# Exploring an antibody interface with a BsuPI domain protein

The target is the intracellular proteinase inhibitor BsuPI domain-containing protein from Gemmatimonadaceae bacterium 'strain 318'.

Target sequence: MMPRTLVSVLLSALLLAGCADDPLDPLRSIRIEVPSTVTFVEPGPTDVAFVVRNTGRRAVALQHCGESLVVYVDLWGGEEWMQLTEVLCPEALAFTDFAAGAEREGFFRLNFAGPARYRLRIESEDGDITSHAIDLR

Starting antibody Fv, with its heavy chain (HC) and light chain (LC) each numbered sequentially: VH: QVQLQQPGTDLVKPGASVKLSCKASGYTLTNYIAHWVKQRPGQGLEWIGNIYSNGIYANQNEKFKNKATLTVDKSSSTAYMHLSSLTSEDSAVYYCAIYYRVELYWGQGTTLTVSS VL: DIVMTQSQKFMSTSVGDRVSVTCKASQNISSYLAWYQQKPGQSPKALIYSASKRLSGVPDRFTGSGSGTDFTLTISDVQSEDLTEYFCEQYYNLPKTFGGGTKLEIK

The predicted pose of the binder on its target:
Amino acid sequence: MMPRTLVSVLLSALLLAGCADDPLDPLRSIRIEVPSTVTFVEPGPTDVAFVVRNTGRRAVALQHCGESLVVYVDLWGGEEWMQLTEVLCPEALAFTDFAAGAEREGFFRLNFAGPARYRLRIESEDGDITSHAIDLR
Amino acid sequence: QVQLQQPGTDLVKPGASVKLSCKASGYTLTNYIAHWVKQRPGQGLEWIGNIYSNGIYANQNEKFKNKATLTVDKSSSTAYMHLSSLTSEDSAVYYCAIYYRVELYWGQGTTLTVSS
Amino acid sequence: DIVMTQSQKFMSTSVGDRVSVTCKASQNISSYLAWYQQKPGQSPKALIYSASKRLSGVPDRFTGSGSGTDFTLTISDVQSEDLTEYFCEQYYNLPKTFGGGTKLEIK
Repeated sequence: MMPRTLVSVLLSALLLAGCADDPLDPLRSIRIEVPSTVTFVEPGPTDVAFVVRNTGRRAVALQHCGESLVVYVDLWGGEEWMQLTEVLCPEALAFTDFAAGAEREGFFRLNFAGPARYRLRIESEDGDITSHAIDLR
Repeated sequence: QVQLQQPGTDLVKPGASVKLSCKASGYTLTNYIAHWVKQRPGQGLEWIGNIYSNGIYANQNEKFKNKATLTVDKSSSTAYMHLSSLTSEDSAVYYCAIYYRVELYWGQGTTLTVSS
Repeated sequence: DIVMTQSQKFMSTSVGDRVSVTCKASQNISSYLAWYQQKPGQSPKALIYSASKRLSGVPDRFTGSGSGTDFTLTISDVQSEDLTEYFCEQYYNLPKTFGGGTKLEIK
């Protein structure tokens, strides 16, 4: 998403920086890879896998609980995203470098029967990073 | 730190209804999950249900589906539990617990006494 | 509902000892288990989450272990303030359910 209409100087800077190492939006190098849909077949908990990657050349400071990357699950409530996950941090909560080329795997559990829309969210010093919406069908 | 305020006691008659409150103090919470837990003397803890801060999304223990109704006042960061058709079995301490961001906060509990 | 069983309602111990409180789930709950401490007249205080992760401010003498159906809270070097009640809680499925509690008493 490049703001071609905002400022010609800023547009030139964005073009020079490239997508993965955008100096105006370094959070773009962080990818949260999720399925676009999850088909709900039967009641009960369903685990959905995800991967968080730093595709850039520089570390990005992301919220960690000790050494564990904090990943929130949000549910679309019709007007706003609501934190669904009951996340507890038993260790020091801090923004810690997520190294260039790093990957972290995880999963989250779904317990709803019926259509719903989710996203994953990671907090950083400079703002939130979110996945694509995940439709449960 | 978030502190949860619950009334310390409430005395009601059998057959009546009561609305218990759990208010976050210190600031307004906008994205949280409120849980309610019952504790009768000598009987341990029972999870009643939870409600999300939008006041719409909720889960409830089937045991309490005809007893307890959970609501939220978004503007005041106050969670409520309405208990109906009170009997002596409803005499207990009722705790609220709120998940907010990466923390869990407990209220001090409301001691409900149902007495004729 | 998942039944959580703490088979020992009372356990005797002495200051300085090592004691283990057990909790058994009626089905596999993976590591979705928490331990709570409750002193008389107080609200529950979370000690352990995810079976083994100690919450901030909880002394390192409290250790959680286990997965699946069998879980243990171990208190090494028991202190006098630890002589109170402990509950396990599963949060694998709703409704959340608690063990019946184990009260540690002075020997």

All structures and binding outcomes here are computer predictions, not measurements.

## Round 1: HC Tyr57His

HC Tyr57His is predicted to make the antibody a stronger binder than the starting design. The tyrosine, in CDR-H2, rests against target Leu75, while histidine reaches Gly77 and Met82 as well. Nearby, HC Ile33 gains contact with target Leu84 as HC Tyr52 loses its hydrogen bond to that residue's backbone.

The smaller ring may simply fit this patch better. This variant becomes the template, the best design so far, on which further substitutions are made.

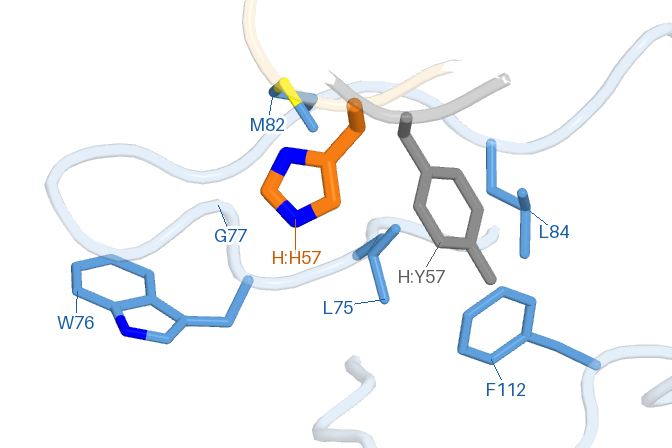
HC Tyr57His, with the old side chain in gray, the new one in orange, and target residues including Leu75, Gly77, Met82 and Leu84 in blue. Throughout, dashed lines are the polar contacts of just the one model drawn; some don't hold up in repeat predictions, and the text doesn't count them.

## Round 2: LC Leu94Thr

My expectation is that LC Leu94Thr leaves binding about unchanged. Neither side chain makes lasting contact with the target from this CDR-L3 position, which probably explains why a polar residue can replace a greasy one. The template keeps leucine.

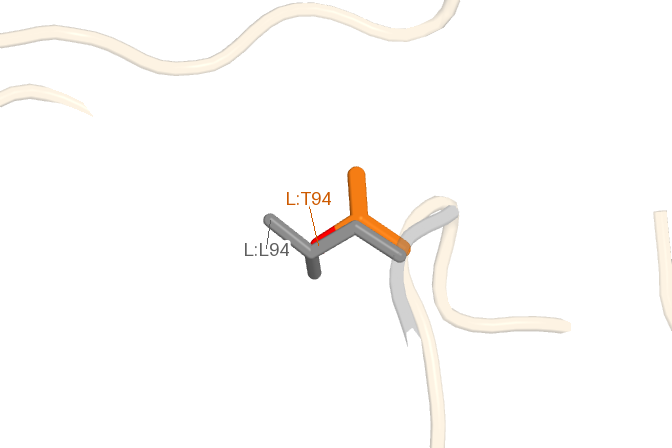
LC Leu94Thr, with no target residue near enough to draw.

## Round 3: LC Tyr92Ser

Under LC Tyr92Ser, predicted binding is roughly preserved. This CDR-L3 tyrosine lies against target Pro45 and Arg109, and its backbone hydrogen-bonds to Arg109 and Asn111. Serine gives up the packing but still bonds to both partners.

Meanwhile, LC Asn93 picks up target Pro45, and LC Leu94 gains packing and a backbone hydrogen bond with target Asn111. These neighbors may compensate for the missing ring. The template stays as it is.

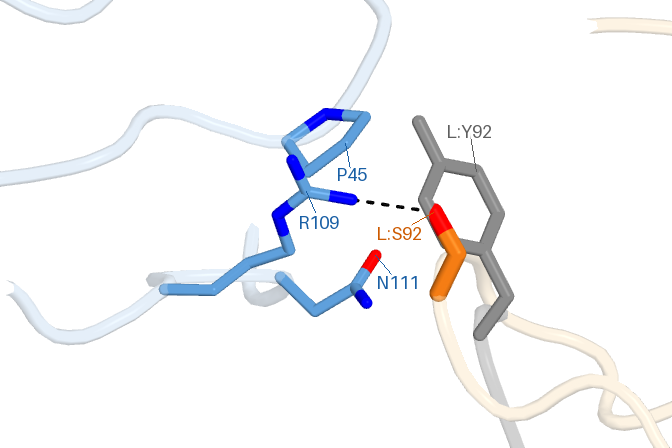
LC Tyr92Ser beside target Pro45, Arg109 and Asn111.

## Round 4: LC Tyr49Lys

The modelled effect of LC Tyr49Lys on binding is negative. The framework tyrosine hydrogen-bonds to the backbone of target Leu88 and packs against Leu88 and Pro90. Lysine retains only the Leu88 packing. Losing the hydrogen bond while adding a charge with no target partner is a plausible cost, and the substitution is dropped.

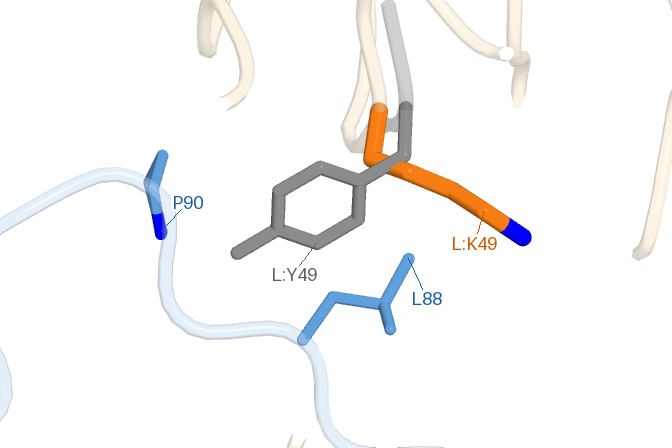
LC Tyr49Lys beside target Leu88 and Pro90.

## Round 5: HC Arg101Gly

Here's the takeaway for HC Arg101Gly: predicted binding deteriorates sharply. Glycine keeps this CDR-H3 position's backbone hydrogen bond to target Gln83, but the salt bridge to target Glu123 disappears.

New contacts from LC Ser56 to target Pro90 and from LC Tyr92 to target Arg109 do not make up the difference. The charge pair probably matters, and glycine may also loosen the loop.

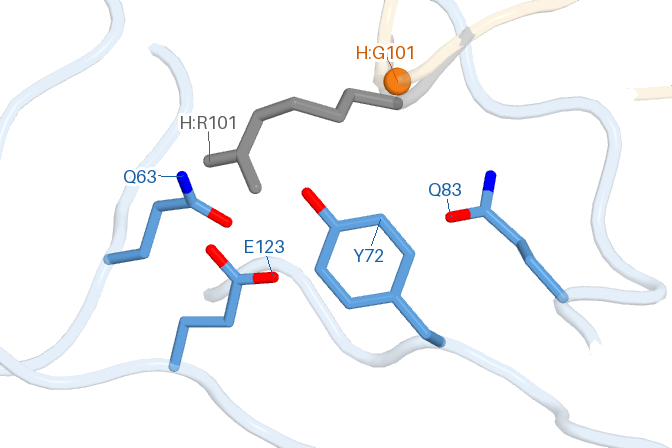
HC Arg101Gly among target Gln63, Tyr72, Gln83 and Glu123.

## Round 6: HC Val102Phe

With HC Val102Phe, the antibody is expected to rank far below the template as a binder. Valine nestles among target Tyr72, Leu88, Cys89 and Leu93, with a backbone-to-backbone hydrogen bond to Cys89. Phenylalanine touches target Tyr72, Val87 and Leu93 but loses Leu88 and Cys89.

Elsewhere, HC His35 and HC Tyr99 gain contacts with target Glu86 and Val87, respectively, while HC Asn31 lets go of target Met82 and Gln83. The ring seems too bulky to fit without shifting the interface.

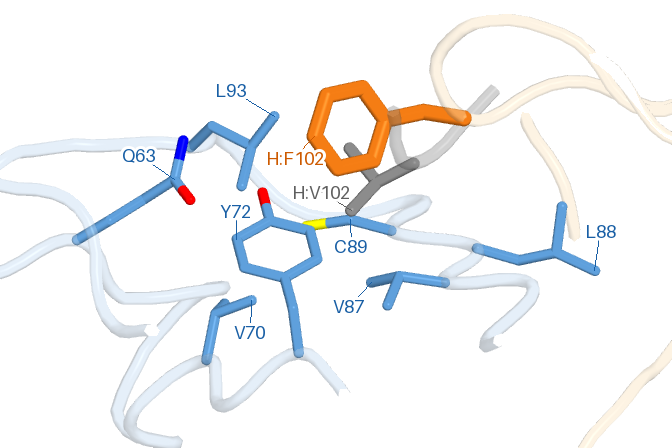
HC Val102Phe among target residues including Tyr72, Val87, Leu88, Cys89 and Leu93.

## Round 7: HC Asn54Ser

HC Asn54Ser is predicted to leave the antibody much less potent at binding than the template. Both asparagine and serine lean on target Met82 from CDR-H2, so the contacts do not explain this large drop.

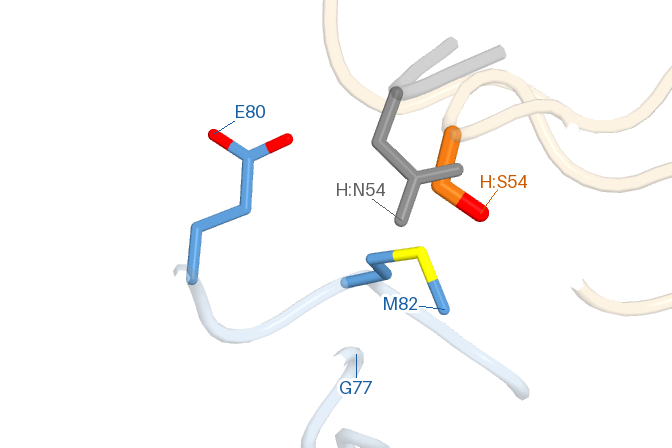
HC Asn54Ser near target Gly77, Glu80 and Met82.

## Round 8: HC Tyr99Leu

I expect HC Tyr99Leu to weaken binding greatly. The CDR-H3 tyrosine spans target Glu86 and Leu88, whereas leucine reaches only Glu86. HC Ile33 also loses target Leu84. Leucine is hydrophobic, but it apparently lacks the reach and flat face needed to cover this stretch of loop.

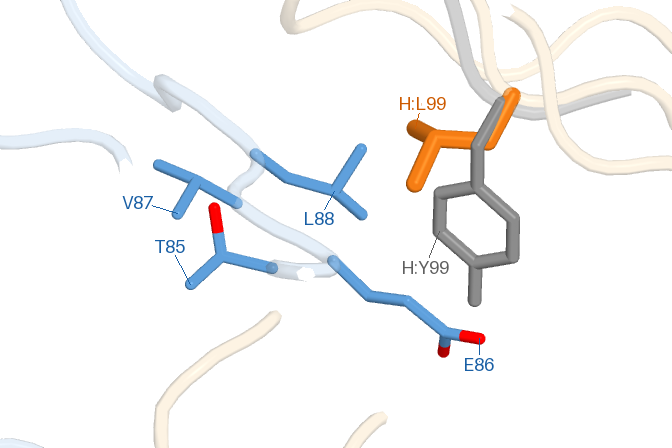
HC Tyr99Leu alongside target Thr85, Glu86, Val87 and Leu88.

## Round 9: LC Tyr49Gln

Under LC Tyr49Gln, computed binding to the target is improved. Glutamine keeps tyrosine's packing on target Leu88 and the hydrogen bond to its backbone. It adds a bond to the backbone of target Glu86 and trades contact with Pro90 for Val87.

A neutral amide can both donate and accept hydrogen bonds, so it likely suits this exposed backbone better than tyrosine or lysine does. The substitution joins HC Tyr57His in the template.

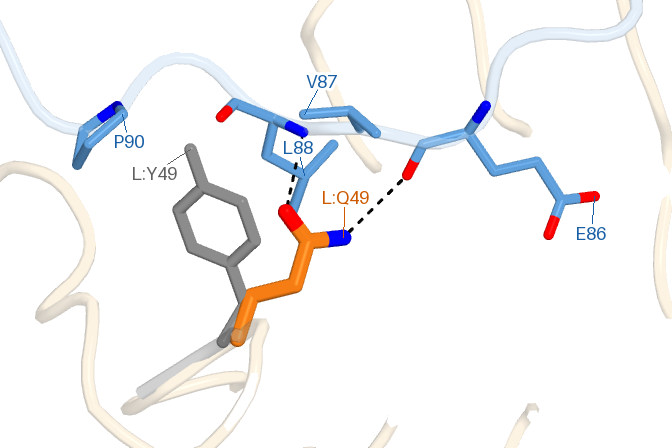
LC Tyr49Gln alongside target Glu86, Val87, Leu88 and Pro90.

## Round 10: LC Tyr92Lys

LC Tyr92Lys has a negative predicted effect on binding relative to the new template. Lysine only grazes target Pro45, Arg109 and Asn111, giving up tyrosine's packing and hydrogen bonds. LC Tyr91 gains a backbone bond to target Arg109, but that appears too little to compensate.

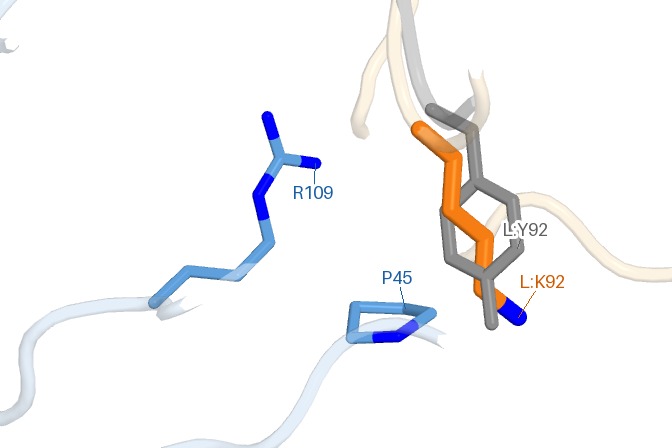
LC Tyr92Lys near target Pro45 and Arg109.

## Round 11: LC Tyr92Val

The upshot of LC Tyr92Val is that modelled binding declines. Valine hardly meets the target residues that tyrosine holds: Pro45, Arg109 and Asn111. Since valine is uncharged, lost contact looks a better shared explanation for this round and the previous one than charge repulsion.

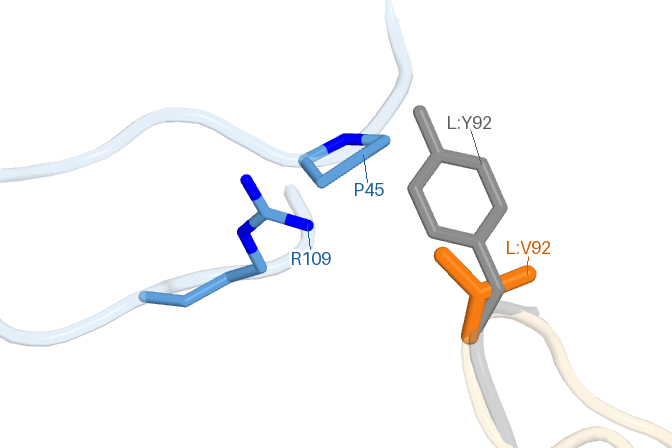
LC Tyr92Val near target Pro45 and Arg109.

## Round 12: LC Tyr92Gln

With LC Tyr92Gln, the antibody ranks below the template in predicted binding. Tyrosine's contacts dwindle to a light brush with target Arg109 and Asn111, and LC Gln49 loses target Val87.

Serine, though tested on the earlier template, offers a useful contrast. It retains hydrogen bonds from this position to target Arg109 and Asn111, which may be what separates it from lysine, valine and glutamine.

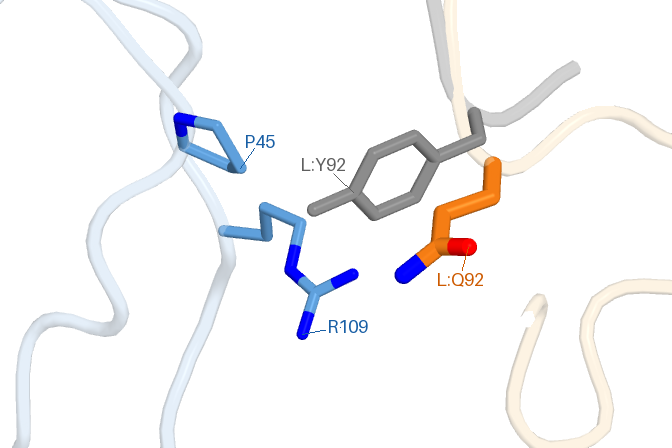
LC Tyr92Gln near target Pro45 and Arg109.

## Round 13: LC Tyr32Pro

LC Tyr32Pro is predicted to make the antibody a far weaker binder than the template. The CDR-L1 tyrosine rests against target Arg109. The proline variant cannot be placed reliably on the target, so its contacts are unknown. Proline removes the aromatic face and may also distort the loop, but that is conjecture.

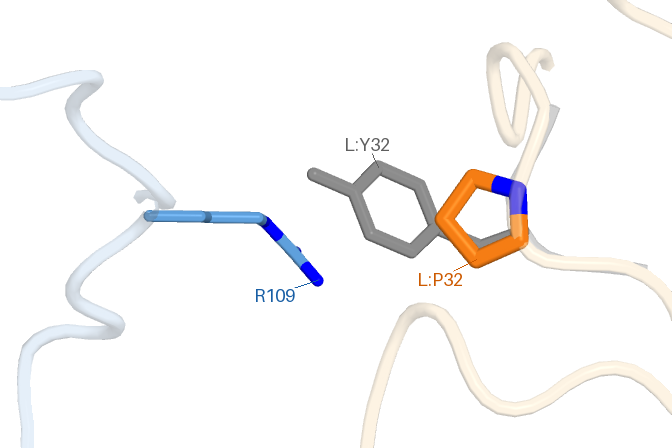
LC Tyr32Pro, overlaid on the earlier design's pose, with target Arg109.

## Round 14: LC Tyr32Leu

My prediction is that LC Tyr32Leu weakens binding. Like tyrosine, leucine touches target Arg109, so no lost contact accounts for the result. An aromatic ring can offer arginine a cation–π interaction, which may be what both leucine and proline are missing.

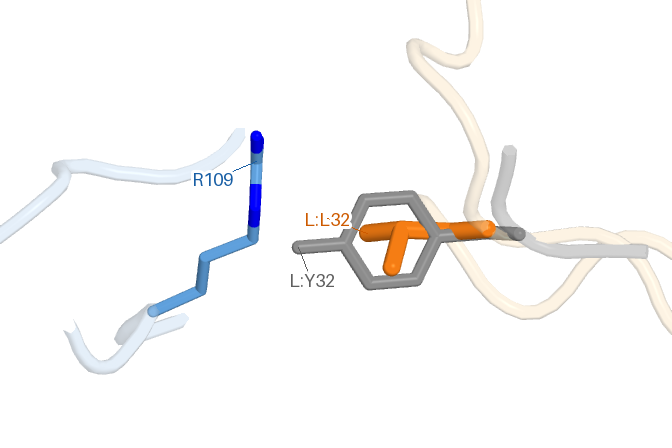
LC Tyr32Leu beside target Arg109.

## Round 15: HC Asn54Arg

Under HC Asn54Arg, predicted binding is severely impaired. Arginine keeps the contact with target Met82 and adds a salt bridge to target Glu80. However, HC Asn31 loses target Met82, HC His57 loses target Gly77, and LC Gln49 loses its bond to the backbone of target Glu86.

The new charge pair seems to come at the expense of the wider interface. Since the smaller serine also fares badly, asparagine's particular shape may matter here.

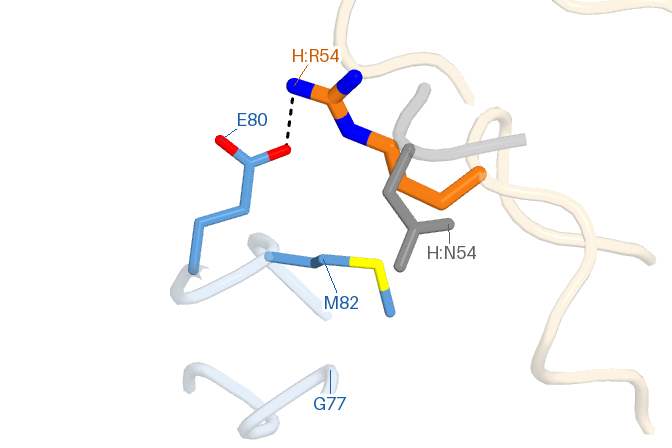
HC Asn54Arg near target Gly77, Glu80 and Met82.

## Round 16: HC Tyr52Ser

The computed effect of HC Tyr52Ser on binding is negative. The CDR-H2 tyrosine covers target Met82 and Leu84, while serine reaches only Met82. HC Asn31 also loses target Gln83, and HC Ile33 loses target Glu86.

In exchange, HC Asn31 meets target Glu80, and HC Asn54 and HC His57 bond to the backbones of target Gly77 and Trp76, respectively. These gains apparently cannot replace a ring lying across two hydrophobic side chains.

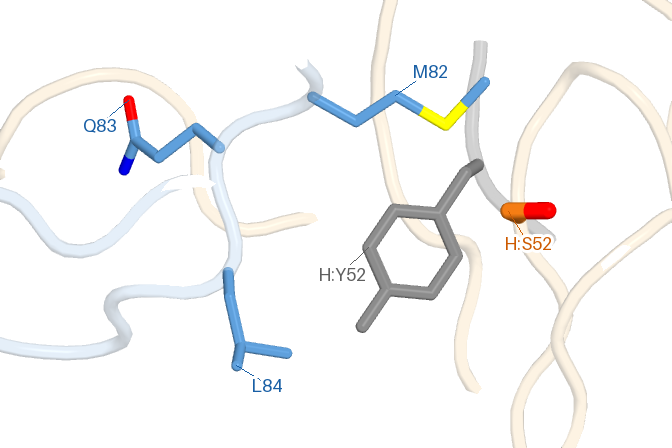
HC Tyr52Ser alongside target Met82, Gln83 and Leu84.

## What this target wants from a binder

The best design carries HC Tyr57His and LC Tyr49Gln. It is predicted to bind better than the starting antibody, with moderate confidence in the modelled interface.

Final sequences: VH: QVQLQQPGTDLVKPGASVKLSCKASGYTLTNYIAHWVKQRPGQGLEWIGNIYSNGIHANQNEKFKNKATLTVDKSSSTAYMHLSSLTSEDSAVYYCAIYYRVELYWGQGTTLTVSS VL: DIVMTQSQKFMSTSVGDRVSVTCKASQNISSYLAWYQQKPGQSPKALIQSASKRLSGVPDRFTGSGSGTDFTLTISDVQSEDLTEYFCEQYYNLPKTFGGGTKLEIK

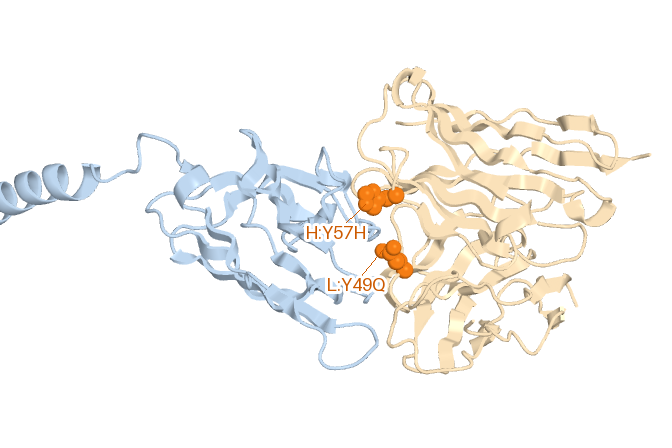
The final complex, with the target in pale blue, the antibody in pale orange, and HC His57 and LC Gln49 as orange spheres.

The predictions favor a close fit along target Met82 through Cys89, with CDR-H3 carrying much of the load. They prefer an aromatic ring at HC 99 across target Glu86 and Leu88, arginine at HC 101 opposite target Glu123, and a compact valine at HC 102 bonded to the backbone of target Cys89. A neutral amide does best at LC 49. HC His35 and LC Lys96 also engage target Glu86, though neither is varied here.

In CDR-H2, the favored residues are tyrosine at HC 52 over target Met82 and Leu84, asparagine at HC 54, and histidine at HC 57 beside target Leu75 and Gly77. Around target Arg109, the predictions favor an aromatic ring at LC 32 and a residue at LC 92 that preserves hydrogen bonding, as tyrosine and serine do.

They argue against extra bulk at HC 102, glycine at HC 101, lysine at LC 49, and removing the rings at HC 52, HC 99 or LC 32. They also disfavor lysine, valine or glutamine at LC 92, and serine or arginine at HC 54, even though arginine brings a new salt bridge.